# Side-chain changes in a minibinder against MazF

Our target was the mRNA interferase MazF from Epsilonproteobacteria.

Target sequence: MEEVNPFDQWNKIKKSTNKKNYPLHFKEREIYYIRIGKNIGYEQNGKGDFFLRPVLILRKFNRFFFIGIPLTSQAKDDIFHYKFSFKENKESYAVLSQIRAFDANRLERKIGKMSNNDFIELKERIKELLKL

Starting binder sequence: MPKLTPEERKDIEEFVALLKEYSAEAARERERLRREKGMSEAELEEIFGDIGNAHAYLEEILKNN

Predicted structure:
């Protein structure tokens, strides 16, 4: 047992403590709330506040890094918003213009999964946008 | 910092190139909307966010690995 041992910060991090904020099991097509904040709103919003925003996992590189697409519930009718639903009676919009990489330690909890058909269509739309 | 396997590094490098191209195209479209449709900076920020830096985190990972 090494962790209470001061020489092994990695073991401290990985001991049940888990730091895990790095779940091994997240997958492409899943939708998570992620923690957004700190870098932007902490100083203005009461210091230490953060927001949860839903993000679709587009591409998993490994358990530490992924490409995600933020979602919004605000309806928009333009080429950068892909409309779909993953919860009954609710519409969501993937904001294709806000695609970016995320550290998986931001993952808070899984809230759903995009259908396979929508995921295929979404990727086609991203490819089309790259040809503007 | 986690160590990248060679396969992960290659995959990340390819995605960085893709995101740089995507950012460049998004910047052109952002400017077009501002000029041709008169969209406000607030409207443009809501659509595009910080797409110009979408690849920065991955580049930092590559640099530190």
């Amino acid at each position: 047992m090494e962790e209470v041992n001061p020489f092994d910060q990695w073991n401290k991090i990985k001991k049940s403590t888990n730091k895990k904020n790095y779940p091994l099991h997240f997958k492409e097509r899943e939708i998570y709330y992620i923690r957004i904040g700190k870098n932007i709103g902490y100083e203005q919003n009461g210091k230490g506040d953060f927001f949860l925003r839903p993000v679709l996992i587009l591409r998993k590189f490994n358990r530490f890094f992924f490409i995600g697409i933020p979602l919004t519930s605000q309806a928009k009718d333009d080429i950068f918003h892909y409309k779909f639903s993953f919860k009954e009676n609710k519409e969501s919009y993937a904001v294709l213009s806000q695609i970016r990489a995320f550290d998986a330690n931001r993952l808070e909890r899984k809230i759903g999964k995009m259908s396979n058909n929508d995921f295929i269509e979404l990727k086609e739309r991203i490819k089309e946008l790259l040809k503007l | 910092m986690p160590k990248l396997t060679p396969e992960e590094r290659k995959d990340i490098e390819e995605f960085v190139a893709l995101l740089k191209e995507y950012s460049a195209e998004a910047a052109r479209e952002r400017e077009r909307l501002r000029r041709e449709k008169g969209m406000s900076e607030a409207e443009l920020e809501e659509i595009f966010g910080d797409i110009g830096n979408a690849h920065a985190y991955l580049e930092e990972i590559l640099k530190n690995n």

Nothing here was measured in a lab: every structure and every outcome came from computational prediction.

## 1. L58Y

Let's begin with L58Y, in the binder's third helix, where the leucine rested against the target's Phe61 and Ala101. Here's my read: probably a large loss in predicted affinity, so the starting design remained the incumbent. This candidate could not be placed reliably on MazF. I suspect tyrosine was too bulky, or its hydroxyl too polar, for that spot.

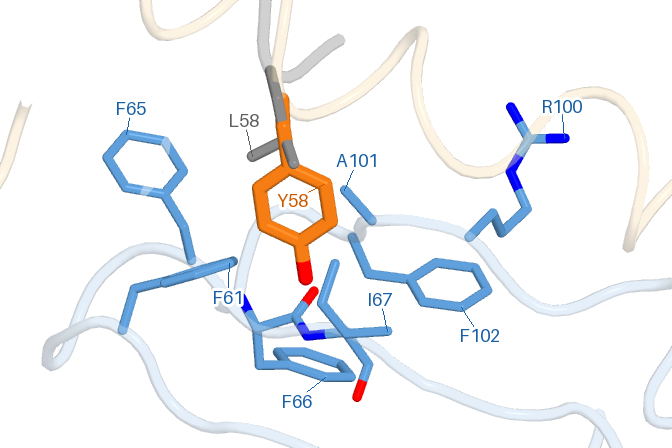
L58Y laid onto the earlier design's pose, with the old side chain gray, the new one orange, and target residues, including Phe61 and Ala101, blue. In every panel, a dashed line is a polar contact in that particular model; the discussion ignores those that don't recur across predictions.

## 2. F15W

In the first helix, F15W replaced a phenylalanine that touched the target's Arg59, Phe61 and Ile67. Against MazF, the prediction was strongly favorable, and this candidate became the incumbent. Trp15 kept those partners and added the target's Leu58 and Ile99, while binder Met1 met target Phe65. The broader ring may have fitted this largely nonpolar patch well, though one comparison makes no rule about size.

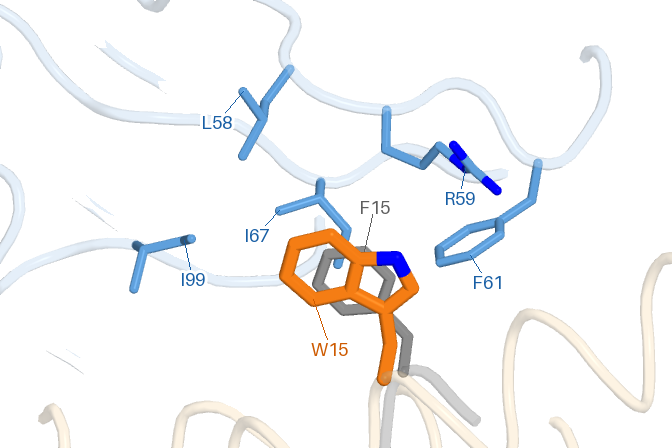
F15W with target Leu58, Arg59, Phe61, Ile67 and Ile99.

## 3. E8Q

E8Q took the charge off a first-helix glutamate that touched and hydrogen-bonded to the target's Asn62. Where this change was made, predicted affinity slipped, so Glu8 stayed. Glutamine made the same contacts, which leaves the drop unexplained, although a charged carboxylate may have been the better hydrogen-bond acceptor.

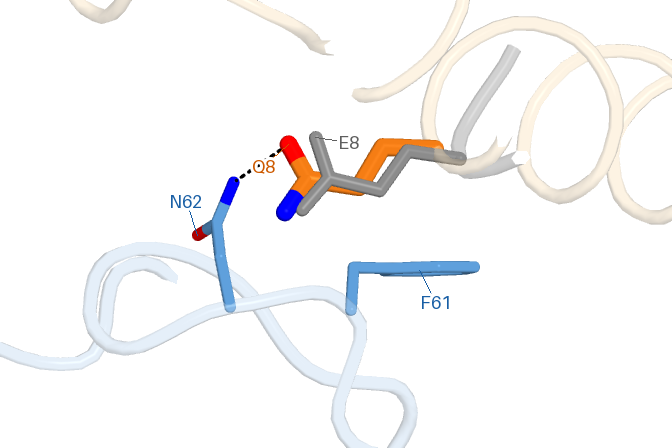
E8Q beside target Phe61 and Asn62.

## 4. P2V

P2V fell in the binder's opening loop, where proline leaned on the target's Phe64. I'd flag this one as probably indistinguishable from the incumbent in modelled binding, and it wasn't kept. Valine touched target Phe64 and Phe65, but binder Met1 let go of Phe65, among other shifts. Perhaps the gains and losses cancelled.

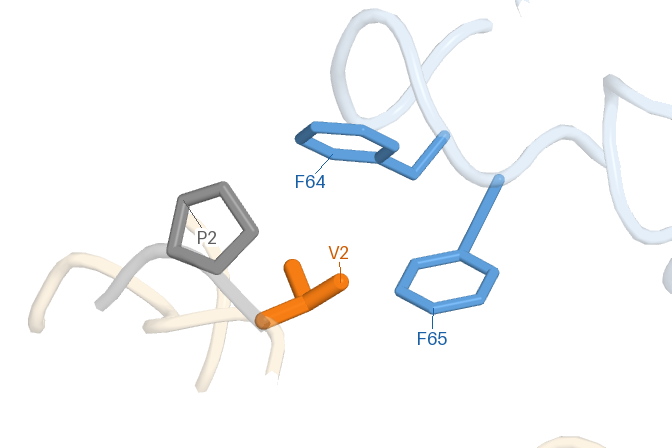
P2V near target Phe64 and Phe65.

## 5. M1L

Next door, M1L replaced the methionine lying against the target's Phe65. Applied to the incumbent, it was predicted to be binding-neutral, and Met1 remained. Leucine found no lasting partner, while binder Pro2 picked up Phe65. A few contacts elsewhere faded at no evident cost. I infer that the tip of the chain contributed little.

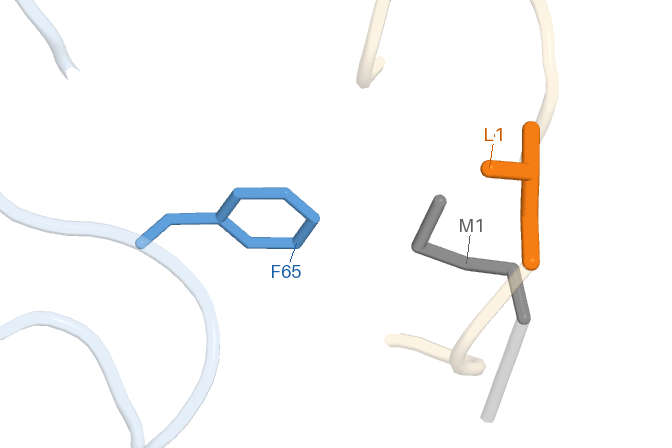
M1L with target Phe65.

## 6. W15L

W15L put leucine where tryptophan spanned the target's Leu58, Arg59, Phe61, Ile67 and Ile99. For this candidate, computed affinity declined sharply, and Trp15 was retained. No trustworthy bound arrangement emerged, so I have no new contacts to explain the fall. Leucine's particular shape may have suited the site poorly.

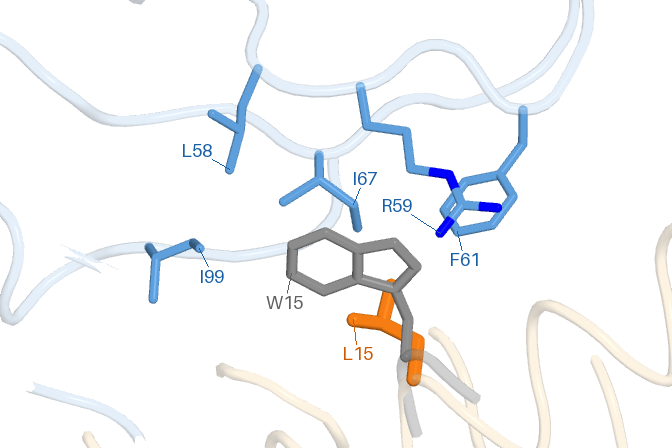
W15L amid target Leu58, Arg59, Phe61, Ile67 and Ile99.

## 7. N53Q

N53Q lengthened a third-helix asparagine that had no consistent contact with MazF. My read on the prediction: probably a gain in affinity, and N53Q joined F15W in the incumbent. Gln53 lay against the target's Arg100 and hydrogen-bonded to the backbone of Ala101, so the extra methylene plausibly brought the amide within reach of that strand. Binder Leu4, Ile12 and Leu58 also gathered on target Phe65, although Trp15 lost target Ile99 and Tyr57 lost target Asp103.

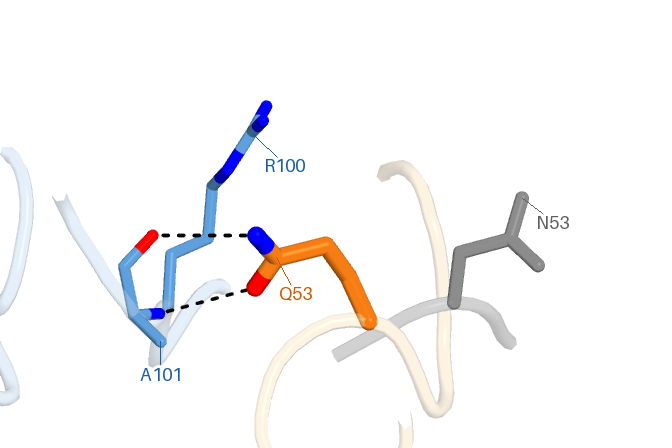
N53Q alongside target Arg100 and Ala101.

## 8. Y22D

Y22D took us back to the first helix. The tyrosine there hydrogen-bonded to the backbone of target Leu96 and nestled among Leu96, Ile99, Ile126, Leu129 and Leu130. Paired with MazF, this change was predicted to be highly unfavorable, and it was dropped. The candidate had no dependable placement. A short, charged aspartate presumably could neither fill that greasy pocket nor reach the backbone.

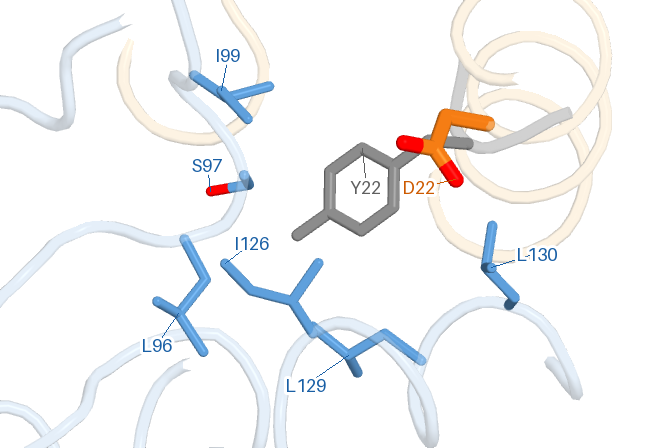
Y22D laid onto the earlier design's pose, with target Leu96, Ile99, Ile126, Leu129 and Leu130.

## 9. F48Q

In the second helix, F48Q removed a ring that sat against the target's Phe80 and Ser97. With this change made, expected affinity fell steeply, and the incumbent stood. Glutamine only grazed target Ser97 and Gln98. New contacts appeared elsewhere, but binder Asp50 also came near the like-charged target Glu43. Losing the aromatic packing against Phe80 seems the likeliest cause.

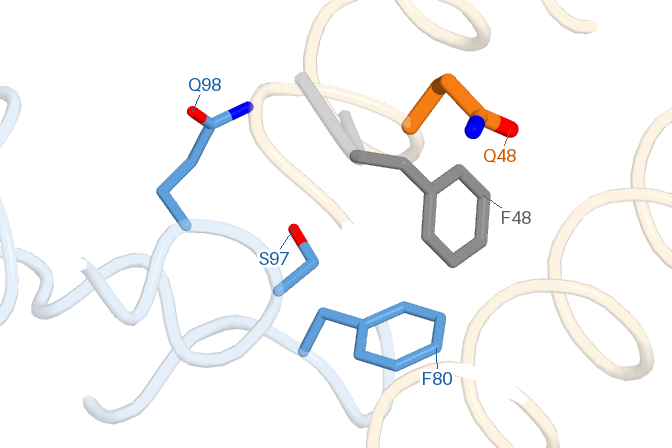
F48Q with target Phe80, Ser97 and Gln98.

## 10. L4F

L4F enlarged a leucine in the opening loop that touched the target's Phe65. I'd flag it as probably looser than the incumbent, going by the prediction, so Leu4 stayed. Phenylalanine still met Phe65, but binder Met1 and Ile12 lost that partner, and Gln53 lost its hydrogen bond. The ring may have crowded its neighbours, outweighing the contacts binder Tyr57 gained with target Phe102 and Asp103.

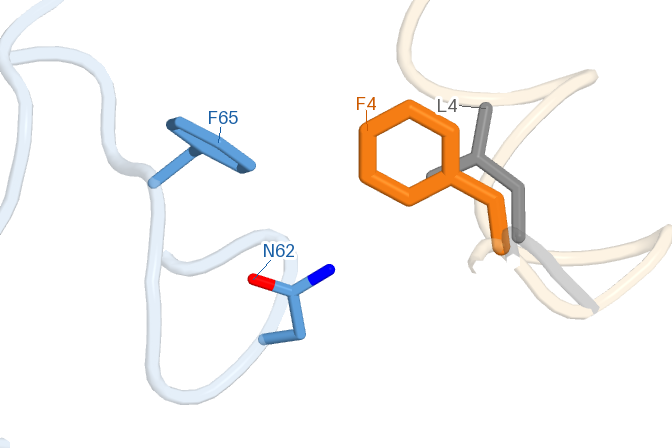
L4F near target Asn62 and Phe65.

## 11. L33M

L33M altered a first-helix leucine with no regular partner on MazF. Applied to the incumbent, it neither favored nor disfavored computed binding, and it wasn't carried forward. Methionine just brushed the target's Phe80, probably too lightly to matter.

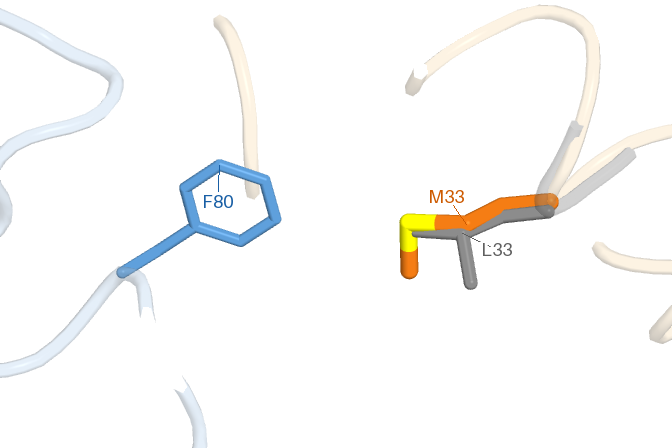
L33M and target Phe80.

## 12. A26L

Also in the first helix, A26L replaced an alanine that made no sustained contact with the target. For this candidate, predicted affinity improved, and the incumbent now carried F15W/A26L/N53Q. Leu26 reached the target's Phe80 and Ser97, the same pair that binder Phe48 touched, so it likely filled a gap beside that ring. Among other shifts, binder Ile47 met target His81, Trp15 traded target Leu58 for Ile99, and Gln53 lost its hydrogen bond.

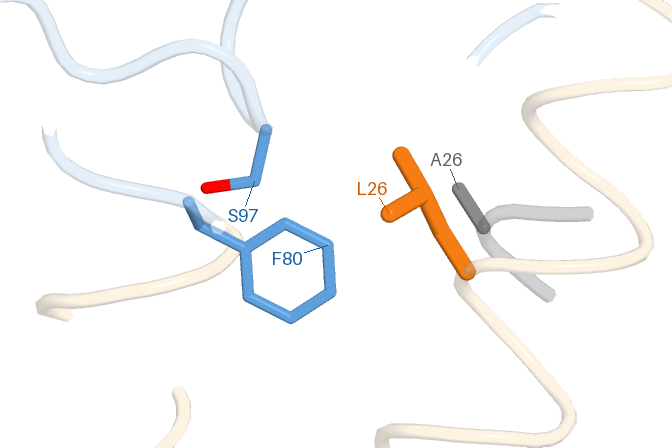
A26L beside target Phe80 and Ser97.

## 13. Y57E

Y57E changed a third-helix tyrosine that, in this incumbent, lay across the target's Phe65, Ala101, Phe102 and Asp103 and hydrogen-bonded to Asp103. Here's my read: probably a loss in modelled affinity, so Tyr57 stayed. Glutamate formed a salt bridge with target Arg100, against which binder Ala54 now packed in place of Gln53. Apparently the charge pair could not repay the ring's broad coverage.

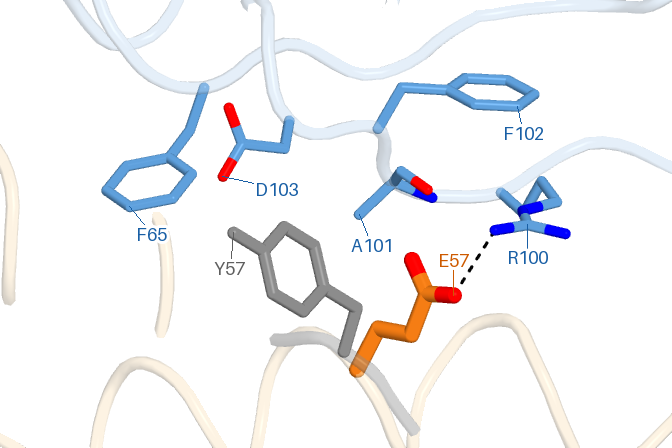
Y57E with target Phe65, Arg100, Ala101, Phe102 and Asp103.

## 14. W15F

W15F restored the starting residue where tryptophan now touched the target's Arg59, Phe61, Ile67 and Ile99. Against MazF, the computed verdict was unfavorable, and the incumbent held. Phenylalanine kept the other partners but missed Ile99, and binder Ile47 lost target His81. That agreed in direction with our second candidate, suggesting tryptophan was the better-fitting of the two aromatics.

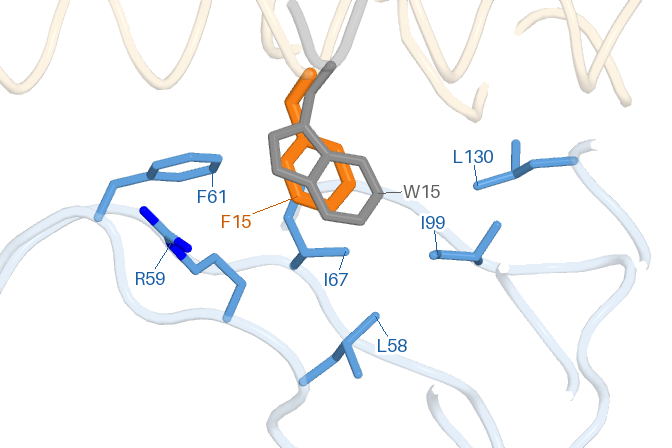
W15F among target residues including Arg59, Phe61, Ile67 and Ile99.

## 15. D11A

D11A trimmed a first-helix aspartate that formed a salt bridge with the target's Arg59 and touched its Phe61. Where this change was made, predicted affinity was preserved, and the incumbent kept its place. Alanine still touched Phe61, without the bridge. That charge pair may have been worth little, as often happens when water competes for both partners.

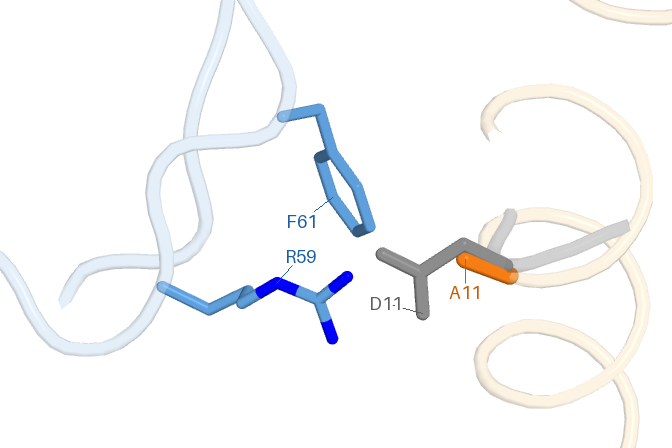
D11A next to target Arg59 and Phe61.

## 16. F48P

F48P returned to the second-helix phenylalanine, still resting on the target's Phe80 and Ser97. I'd flag its predicted binding as probably far looser than the incumbent's, and it was set aside. Proline made no stable contact, and binder Glu46 and Ile47 lost their backbone hydrogen bonds to target Gln98. As with glutamine, the missing ring probably hurt, and proline may also have distorted the helix.

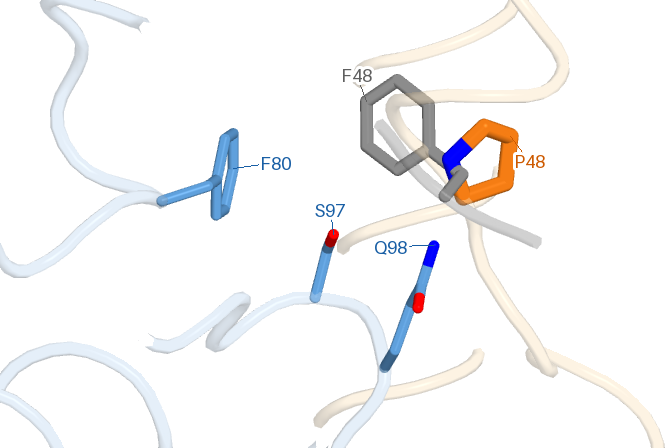
F48P near target Phe80, Ser97 and Gln98.

## 17. W15V

W15V put a small, branched side chain in place of the tryptophan covering the target's Arg59, Phe61, Ile67 and Ile99. Applied to the incumbent, it was about neutral for predicted binding, and Trp15 stayed. Valine touched only Phe61. Elsewhere some packing was lost, but binder Ile12 gained target Phe65, Tyr22 gained target Ile126, and Gln53 recovered its hydrogen bond. Those shifts may have compensated, yet the contacts don't explain why valine was tolerated when leucine, in an earlier incumbent, was not.

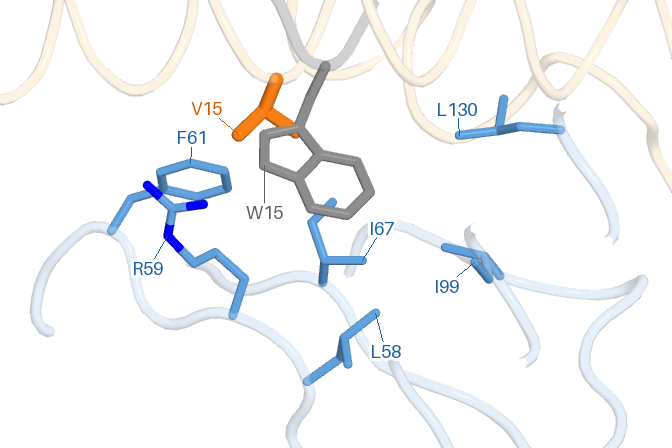
W15V with target residues including Arg59, Phe61, Ile67 and Ile99.

## What MazF wants from a binder

The best design overall was F15W/A26L/N53Q, which was predicted to bind far better than the start, with a confidently modelled interface.

Final binder sequence: MPKLTPEERKDIEEWVALLKEYSAELARERERLRREKGMSEAELEEIFGDIGQAHAYLEEILKNN

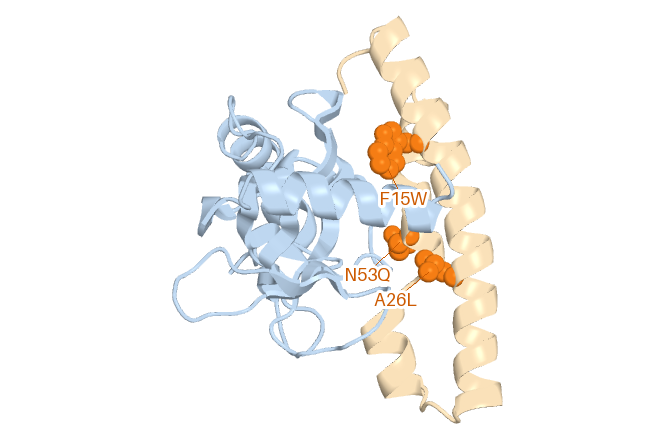
The whole final complex, with the target pale blue, the binder pale orange, and side chains that differ from the start as orange spheres.

So what should you take home? The predictions favored aromatic side chains at three binder positions: Tyr22 in the pocket around target Ile99, Leu129 and Leu130, Phe48 against target Phe80, and Tyr57 across target Phe65 and the strand from Ala101 to Asp103. They also favored extra reach where a side chain fell short, with leucine at binder position 26 meeting target Phe80 and glutamine at 53 meeting target Arg100.

At binder position 15, facing target Phe61, they preferred tryptophan to phenylalanine and especially to leucine, but valine did about as well as tryptophan, so size alone was no guide.

They disfavored acidic replacements at binder positions 22 and 57, glutamine or proline at 48, glutamine for Glu8, and the larger rings tried at 4 and 58. The changes at 1, 2, 11 and 33 made little difference. On the whole, the predictions favored well-fitted packing on MazF's nonpolar patches over the salt bridges tested here.